# Side-chain changes in a minibinder against mite group 2 allergen-like Ixo r 2

The target, mite group 2 allergen-like Ixo r 2 from Sciaridae: MLSYLLAVAFIPAVVFGHHHILPCPGGLPTPTAVRVQGCDSFPCYINSGDLVSYEVDFVQPHTTDALTLALNATVFGVEREVTLPPGASNACNSLIGASCPVSEGQSVTQGTTIPVFTEYHGGIPAQLRFQISHTMHGHEHICVCTLVNFIIN

The starting minibinder, 67 residues long: DEEILQALGKPPPNASPAEREQARQQREFTKKHLRAFLKKTTSPRLRRIARRVLRNIRRLDRAAAAQ

Predicted complex (target, then binder):
């Protein structure tokens, strides 16, 4: 009796996060990783009106109990601030596996889901600027900044 | 606005070689996808916007070549 067959372990294709890091201009602190759900390579193709989930890993530069998220998109050479749900600009609400306060030198993951603009479609290039900051003595200090390129279908 | 130009591929003042290359790659990315968009779109308004952005990027290309 012939027995054969490789037990082929069908491992689902793991969609690796987007690991191409685009620094913000001016030498701002960069993340250690960027992941966009459903995107395994640059650029990320997203559909108008869909939701996009992301995660960003970074090293916190100073101990703080407050983190501010800012998202700004440039589409067709026009900057649009991404509208966040109430409380979502407080990045302490969207840390993964940690909570504020966060310590100097701590590895932190922040992630959330944002809506894709509904007025742009048909393969339009867009760039998202992702920034997390905190305030020290009345001054804003950037903890991490990165750019992500998208194509909006 | 300076942030818009940087998103289109204007390098920062006193850019490092790596920053200049990233800016060049950003200019190429945007040109490639806007040219593809222009082949498909039927909107005269969006065509005018896309052509204006391409003109700005070509100006940035010329500025980079002069350095």
């Amino acid at each position: 009796m012939l027995s054969y067959l490789l037990a082929v372990a069908f491992i689902p294709a793991v969609v690796f996060g987007h690991h191409h890091i685009l620094p913000c201009p001016g030498g701002l602190p960069t993340p250690t990783a960027v992941r966009v759900q459903g995107c395994d390579s640059f650029p990320c193709y997203i559909n108008s009106g869909d939701l996009v989930s992301y995660e960003v890993d970074f090293v916190q530069p100073h101990t703080t109990d407050a983190l501010t998220l800012a998202l700004n998109a440039t589409v067709f050479g026009v900057e649009r601030e991404v509208t966040l749900p109430p409380g979502a600009s407080n990045a302490c609400n969207s840390l993964i596996g940690a909570s504020c306060p966060v310590s100097e030198g701590q590895s932190v993951t922040q992630g959330t889901t944002i809506p894709v603009f509904t007025e742009y479609h048909g393969g339009i290039p867009a760039q998202l600027r992702f920034q997390i900051s905190h305030t020290m003595h009345g001054h804003e200090h950037i903890c991490v900044c990165t750019l992500v390129n998208f194509i909006i279908n | 606005d300076e942030e818009i130009l940087q998103a289109l591929g204007k390098p920062p003042p006193n850019a490092s070689p790596a920053e200049r290359e990233q800016a060049r790659q950003q200019r190429e990315f945007t040109k490639k996808h806007l040219r593809a968009f222009l082949k498909k779109t039927t909107s005269p308004r969006l065509r005018r916007i896309a052509r204006r952005v391409l003109r700005n990027i070509r100006r940035l290309d010329r500025a980079a070549a002069a350095q």

The site comprises the target's L22–G27 loop, a strand surface bearing P125, Q127, N149 and I151, and the loops around F76 and Y120. The binder meets it with an N-terminal loop and two helices. All structures and binding effects here are computed rather than measured. Each mutant is built on the best sequence so far, called the working design.

## 1. Binder positions 26, 46 and 50

Grafting Q26→K/L46→E/A50→L onto the starting design greatly loosens its predicted grip. Originally, Q26 hydrogen-bonds to target Q127 and N149, while L46 rests against target F76 and A50 grazes it. The mutant cannot be placed reliably, so a penalty for putting charge or bulk at these contacts is only an inference.

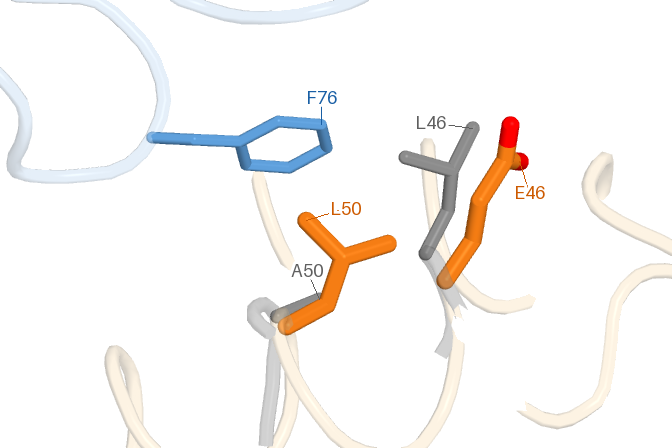
L46→E/A50→L is overlaid on the earlier pose beside target F76, with old side chains gray, new ones orange and target residues blue. The close-ups each come from a single predicted structure, whose polar contacts are dashed; only those that persist from model to model count as bonds in the text.

## 2. Binder positions 18, 26, 30 and 37

Relative to the working design, A18→R/Q26→W/T30→S/F37→Y is predicted to bind far worse. W26 spreads over target F42, P43, P125, N149 and I151 but forfeits glutamine's hydrogen bonds. The binder shifts, losing its bonds to the backbone of target P23 and G26. New bonds, from R18 to target H20 and H33 to target Y45, apparently fail to compensate.

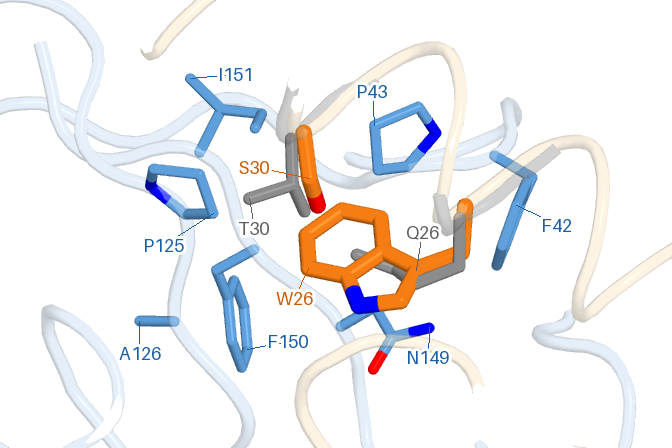
Q26→W/T30→S appears near target F42, P125 and N149, with the old binder overlaid on the new pose.

## 3. Binder positions 12, 19 and 34

For P12→V/E19→Q/L34→M, computed binding is much lower. In the working design, P12 lies against target P25, E19 bonds to the backbone of target G26, and L34 spans target F76 and P125. No dependable pose emerges to show which disturbance matters.

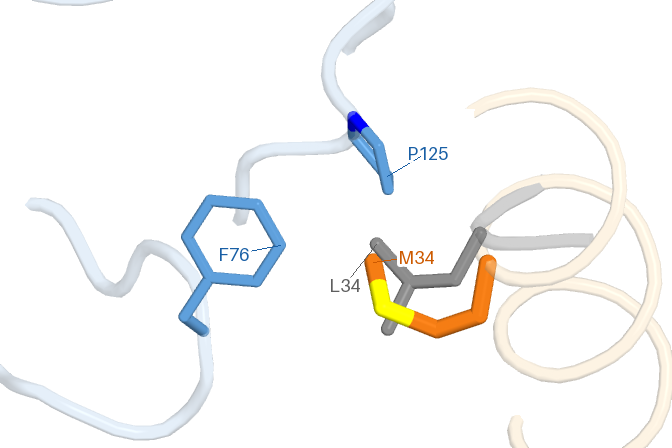
L34→M is shown with target F76 and P125.

## 4. Binder positions 4 and 34

I4→L/L34→V sharply weakens predicted binding. I4 previously touches target G77, but the mutant's contacts are uncertain. Valine is shorter than leucine and less suited to a helix, so it may bridge target F76 and P125 poorly, although neither change is tested alone.

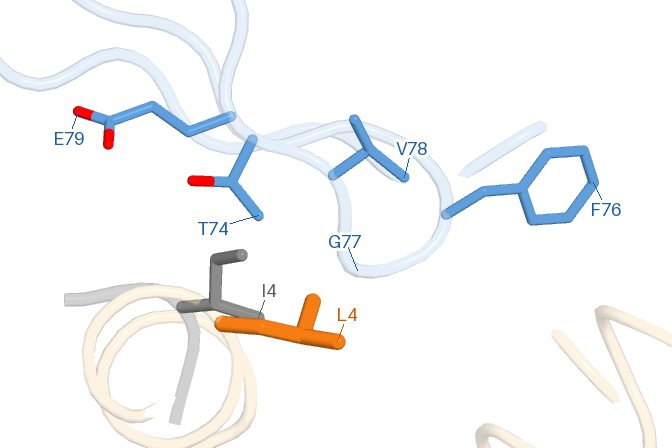
I4→L is overlaid on the earlier pose near target T74, G77 and E79.

## 5. Binder positions 19, 29 and 37

If E19→D/F29→Y/F37→L is made, binding is expected to be far poorer. D19 preserves the bond to target G26. Y29 gains target F42 but leaves P125 and I151, while L37 keeps target F76 and I124 but leaves G122. Thinner nonpolar packing may contribute, though these modest differences hardly explain so large a loss.

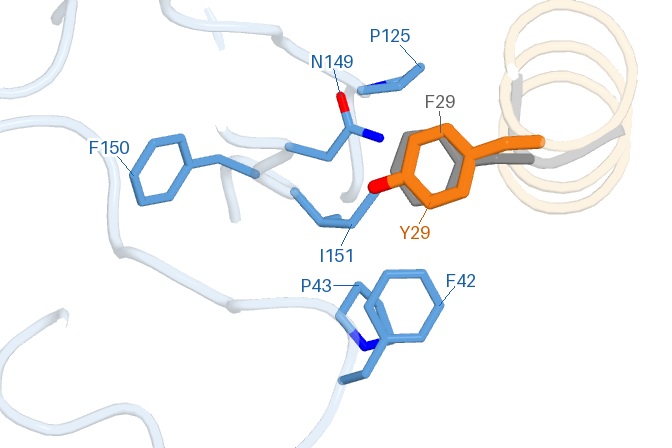
F29→Y is shown among target F42, P43, P125, N149 and I151.

## 6. Binder positions 40 and 53

Once K40→R/V53→T is in the sequence, predicted affinity is higher. R40 brushes target G122, where lysine has no lasting contact, and T53, similar in shape to valine, stays against target F76. Elsewhere, F37 leaves that ring, and binder E3 no longer sits close to target E79. Relief of this repulsion may help, but the contacts offer no firm explanation. Both changes enter the working design.

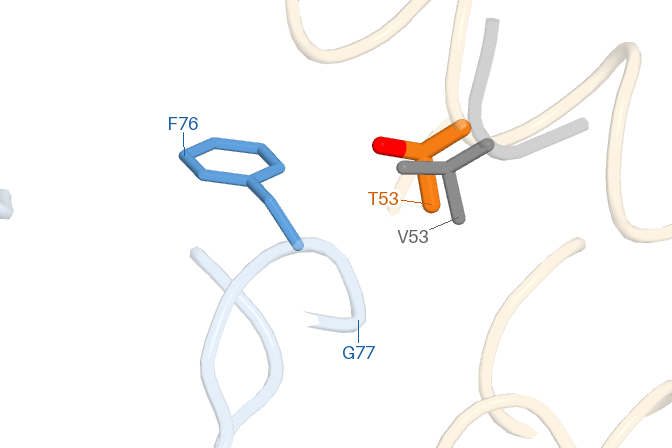
V53→T is shown beside target F76 and G77.

## 7. Binder positions 3, 29 and 49

Grafting E3→I/F29→W/I49→L onto the working design improves its modelled grip. The larger W29 ring adds target P125 and F150 to its contacts with P43, N149 and I151. L49 remains against target F76, whose backbone now bonds to binder T53. I3 makes no steady contact but removes a negative charge. Broader packing and the new bond are plausible contributors, and all three changes carry forward.

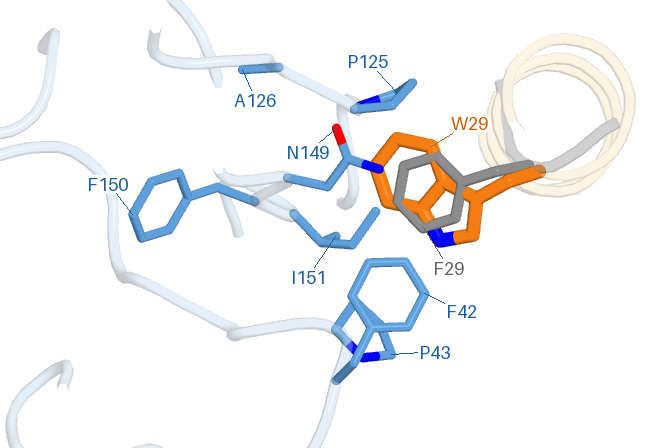
F29→W is shown with target P43, P125, N149, F150 and I151.

## 8. Binder positions 4, 29, 37 and 46

Relative to the working design, I4→N/W29→F/F37→L/L46→Y is predicted to bind better. N4 turns glancing contacts into hydrogen bonds with target T74 and, backbone to backbone, G77. Y46 retains leucine's contacts with target F76 and Y120, adds H121 and I124, and bonds to the backbone of E119 and H121. A ring tipped with a hydroxyl suits this mixture of nonpolar side chains and accessible backbone.

F29 gives up target P125 and F150, L37 trades target G122 for F76, and R52 gains a bond to target F76's backbone. Since F37→L also occurs in mutant 5, it is evidently not harmful in every setting. All four changes are kept.

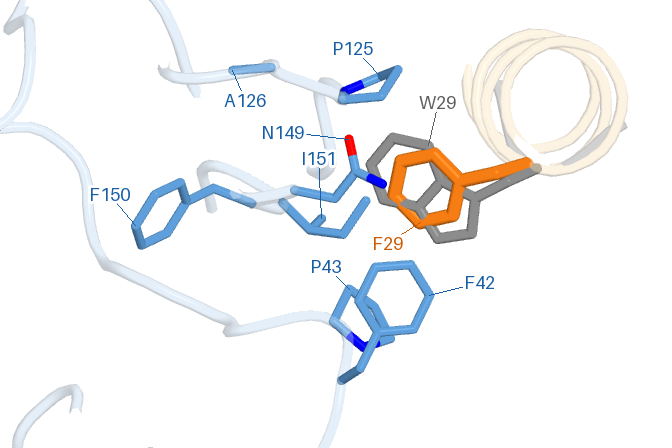
W29→F is shown with target P43, N149 and I151.

## 9. Binder positions 2 and 26

For E2→Q/Q26→L, predicted binding is lower. Position 2 stays peripheral. Leucine lacks glutamine's amide and only skims target Q127 and N149, and binder contacts with target P23, P25 and G26 also lapse. The missing hydrogen bonds are the likeliest cause.

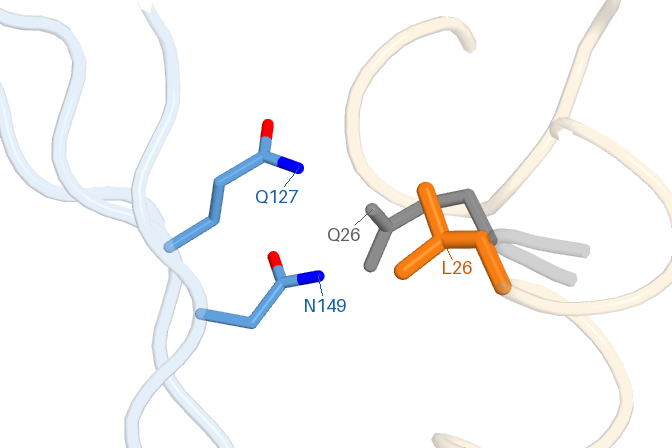
Q26→L is shown facing target Q127 and N149.

## 10. Binder positions 4 and 46

N4→A/Y46→F has essentially no effect on computed binding and is not retained. Both positions lose their hydrogen bonds, but F46 preserves the ring's packing, and binder I3 gains target N72, E79 and R129. Either those bonds contribute little or the new packing offsets their loss.

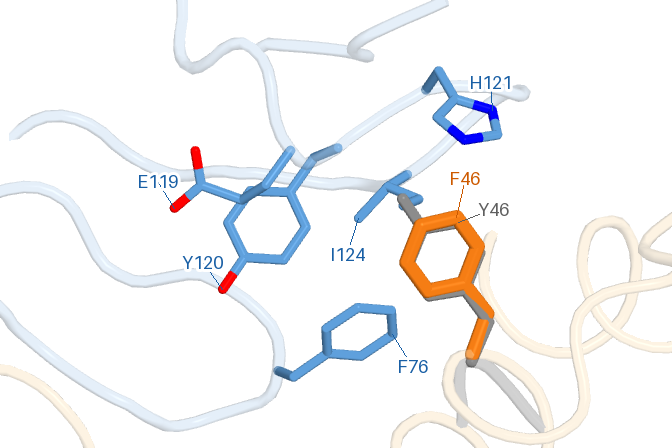
Y46→F is shown among target F76, E119, Y120, H121 and I124.

## 11. Binder positions 3, 8 and 33

If I3→S/L8→S/H33→L is made, binding is expected to be much poorer. The small, polar serines largely abandon target G77, and binder N4 loses its hydrogen bonds. L33 keeps target P125 and I151 and adds F42, while binder F29 leaves target I151. A loosened N-terminal loop may be responsible, though disturbed helix packing could contribute.

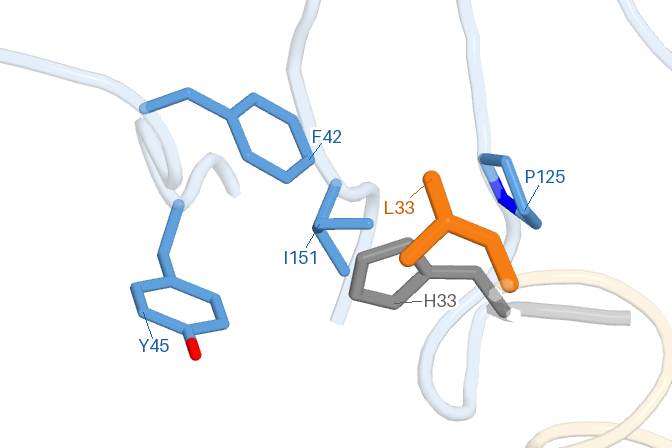
H33→L is shown with target F42, Y45, P125 and I151.

## 12. Binder positions 26, 49 and 50

Once Q26→K/L49→A/A50→L is in the sequence, modelled affinity is far lower. As with mutant 1, which shares two changes, no trustworthy pose results. Lysine cannot accept hydrogen bonds as glutamine can, and moving bulk from position 49 to 50 may spoil the fit around target F76.

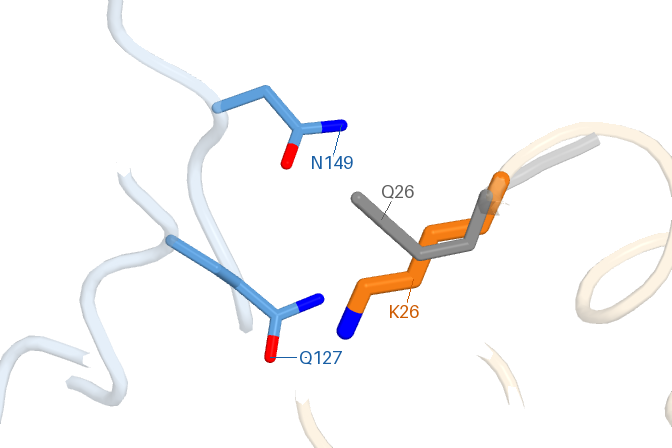
Q26→K is overlaid on the earlier pose beside target Q127 and N149.

## 13. Binder positions 12 and 40

Grafting P12→A/R40→Q onto the working design leaves its predicted grip about the same. A12 loses proline's contact with target P25, while Q40 converts a light touch on target G122 into a backbone hydrogen bond. These effects may be small or may cancel, and neither change is kept.

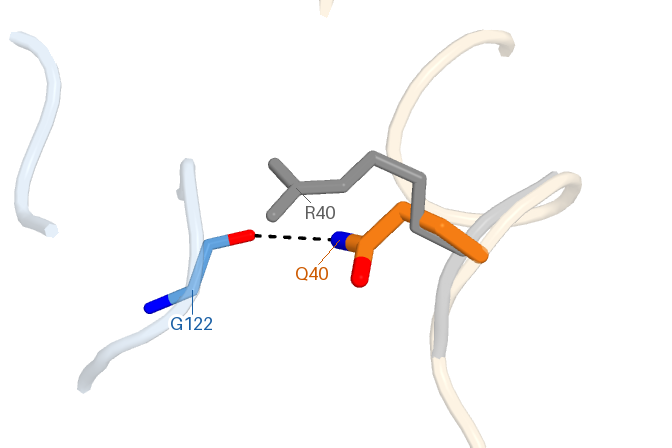
R40→Q is shown beside target G122.

## 14. Binder positions 12 and 33

Relative to the working design, P12→V/H33→S is expected to bind about equally and is not adopted. V12 still meets target P25, although binder Q6 no longer does, and S33 keeps target P125 without reaching I151. Neither original ring seems essential.

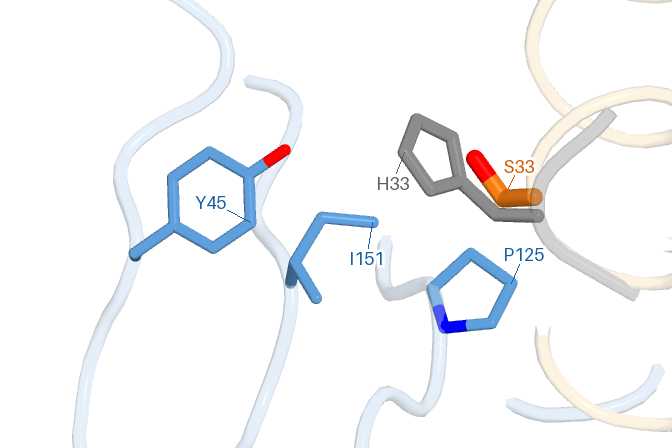
H33→S is shown with target Y45, P125 and I151.

## 15. Binder positions 2 and 49

For E2→I/L49→F, computed binding is steady, and the working design stands. I2, like glutamate, merely grazes target G77 and V78. F49 takes over leucine's contact with target F76, while binder R52 loses its bond there. The extra bulk appears tolerated without benefit.

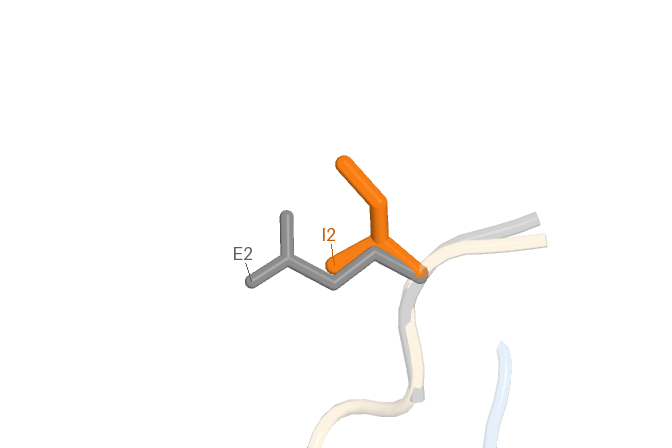
E2→I is shown with no target residue near enough to draw.

## 16. Binder positions 26, 46 and 52

Q26→F/Y46→R/R52→M severely weakens predicted binding. F26 touches target Q127 and N149 without hydrogen bonding. R46 retains the backbone bonds to target E119 and H121 but loses F76, Y120 and I124, and M52 drops the bond to target F76. Together with mutant 10, this suggests that packing outweighs hydrogen bonding at position 46, although the other changes confound the comparison.

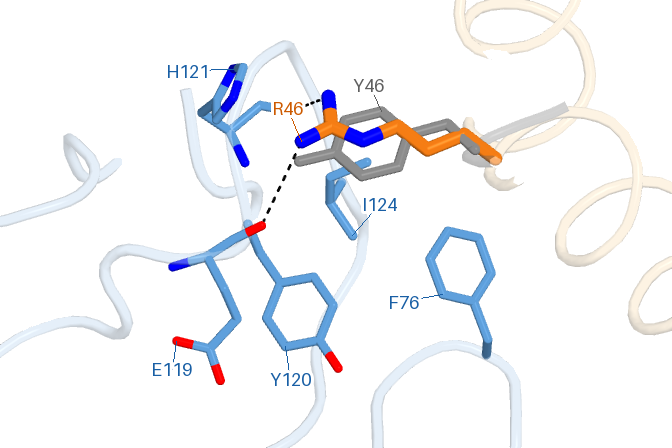
Y46→R is shown among target F76, E119, Y120, H121 and I124.

## 17. Binder positions 34 and 37

If L34→V/L37→P is made, modelled binding is far poorer. Both positions leave target F76, with V34 touching only target P125 and P37 only target G122. Binder E19 and Y46 lose their hydrogen bonds. Proline probably distorts the first helix, and a new salt bridge from R45 to target E119 seems insufficient compensation.

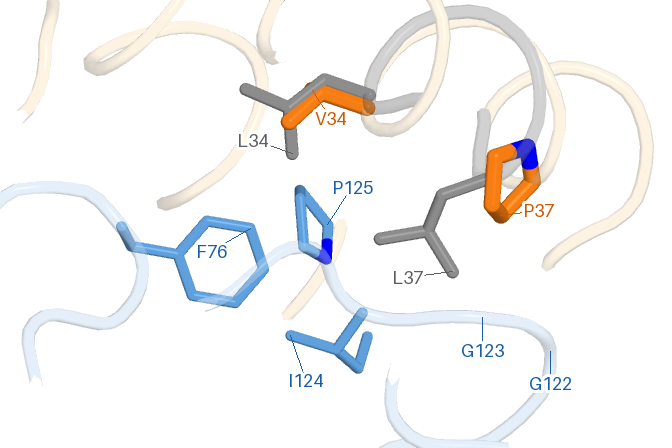
L34→V/L37→P is shown with target F76, G122, I124 and P125.

## 18. Binder positions 4, 19 and 26

Once N4→K/E19→P/Q26→M is in the sequence, predicted affinity is much lower. The replaced residues hydrogen-bond to separate target patches: T74 and G77, G26, and Q127 and N149. Disturbing them together may unseat the binder, but its placement is too uncertain to tell.

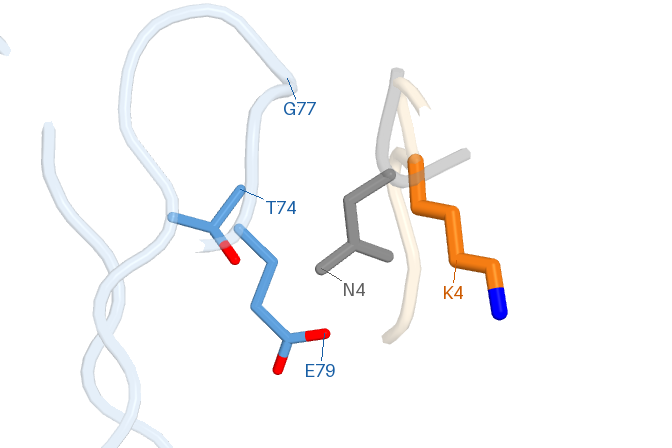
N4→K is shown near target T74, G77 and E79.

## 19. Binder positions 2, 8 and 46

Grafting E2→L/L8→T/Y46→W onto the working design loosens its computed grip. W46 keeps tyrosine's packing partners without its hydrogen bonds, T8 retreats from target G77, and R52 releases target F76, although L2 gains a backbone bond with target E79. Because mutant 10 tolerates losing tyrosine's bonds, tryptophan's bulk or weaker packing at position 8 seems the likelier explanation.

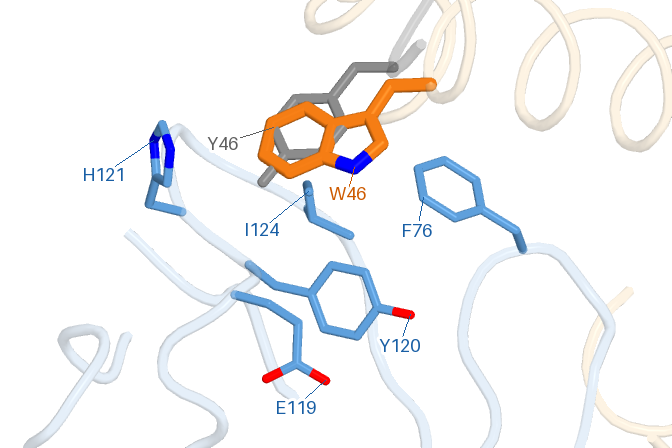
Y46→W is shown among target F76, E119, Y120, H121 and I124.

## The resulting design and the target's preferences

Mutant 8 is the best design overall: DEINLQALGKPPPNASPAEREQARQQREFTKKHLRALLKRTTSPRYRRLARRTLRNIRRLDRAAAAQ

It carries E3→I/I4→N/F37→L/K40→R/L46→Y/I49→L/V53→T, has a confidently modelled interface, and is predicted to bind far better than the start.

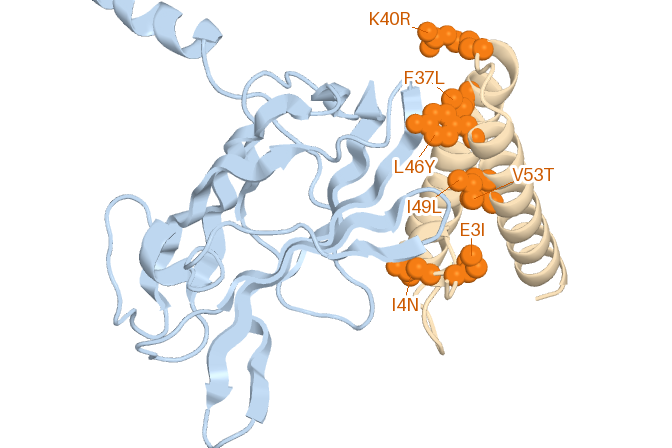
The final complex shows the target in pale blue and the binder in pale orange, with side chains that differ from the start as orange spheres.

The predictions favor a largely nonpolar cradle around target F76, formed by binder L34, L37, Y46, L49 and T53. Position 46 does best with tyrosine or phenylalanine reaching target Y120, H121 and I124, while position 49 accepts leucine or phenylalanine. Against target P43, N149 and I151, position 29 suits phenylalanine or tryptophan.

They also favor polar anchors: Q26 bonding to target Q127 and N149, and E19 and Q22 holding the backbone of target G26 and P23. In the binder's loop, nonpolar I3 and L8 appear useful against target G77. Binder positions 2, 12 and 40 allow more latitude.

Every mutant replacing binder L8, E19, Q26 or L34 is predicted to bind worse, although always with other changes present. Subject to that limit, the predictions favor preserving those residues and avoiding charge at position 46, added bulk at position 50 and proline within the first helix.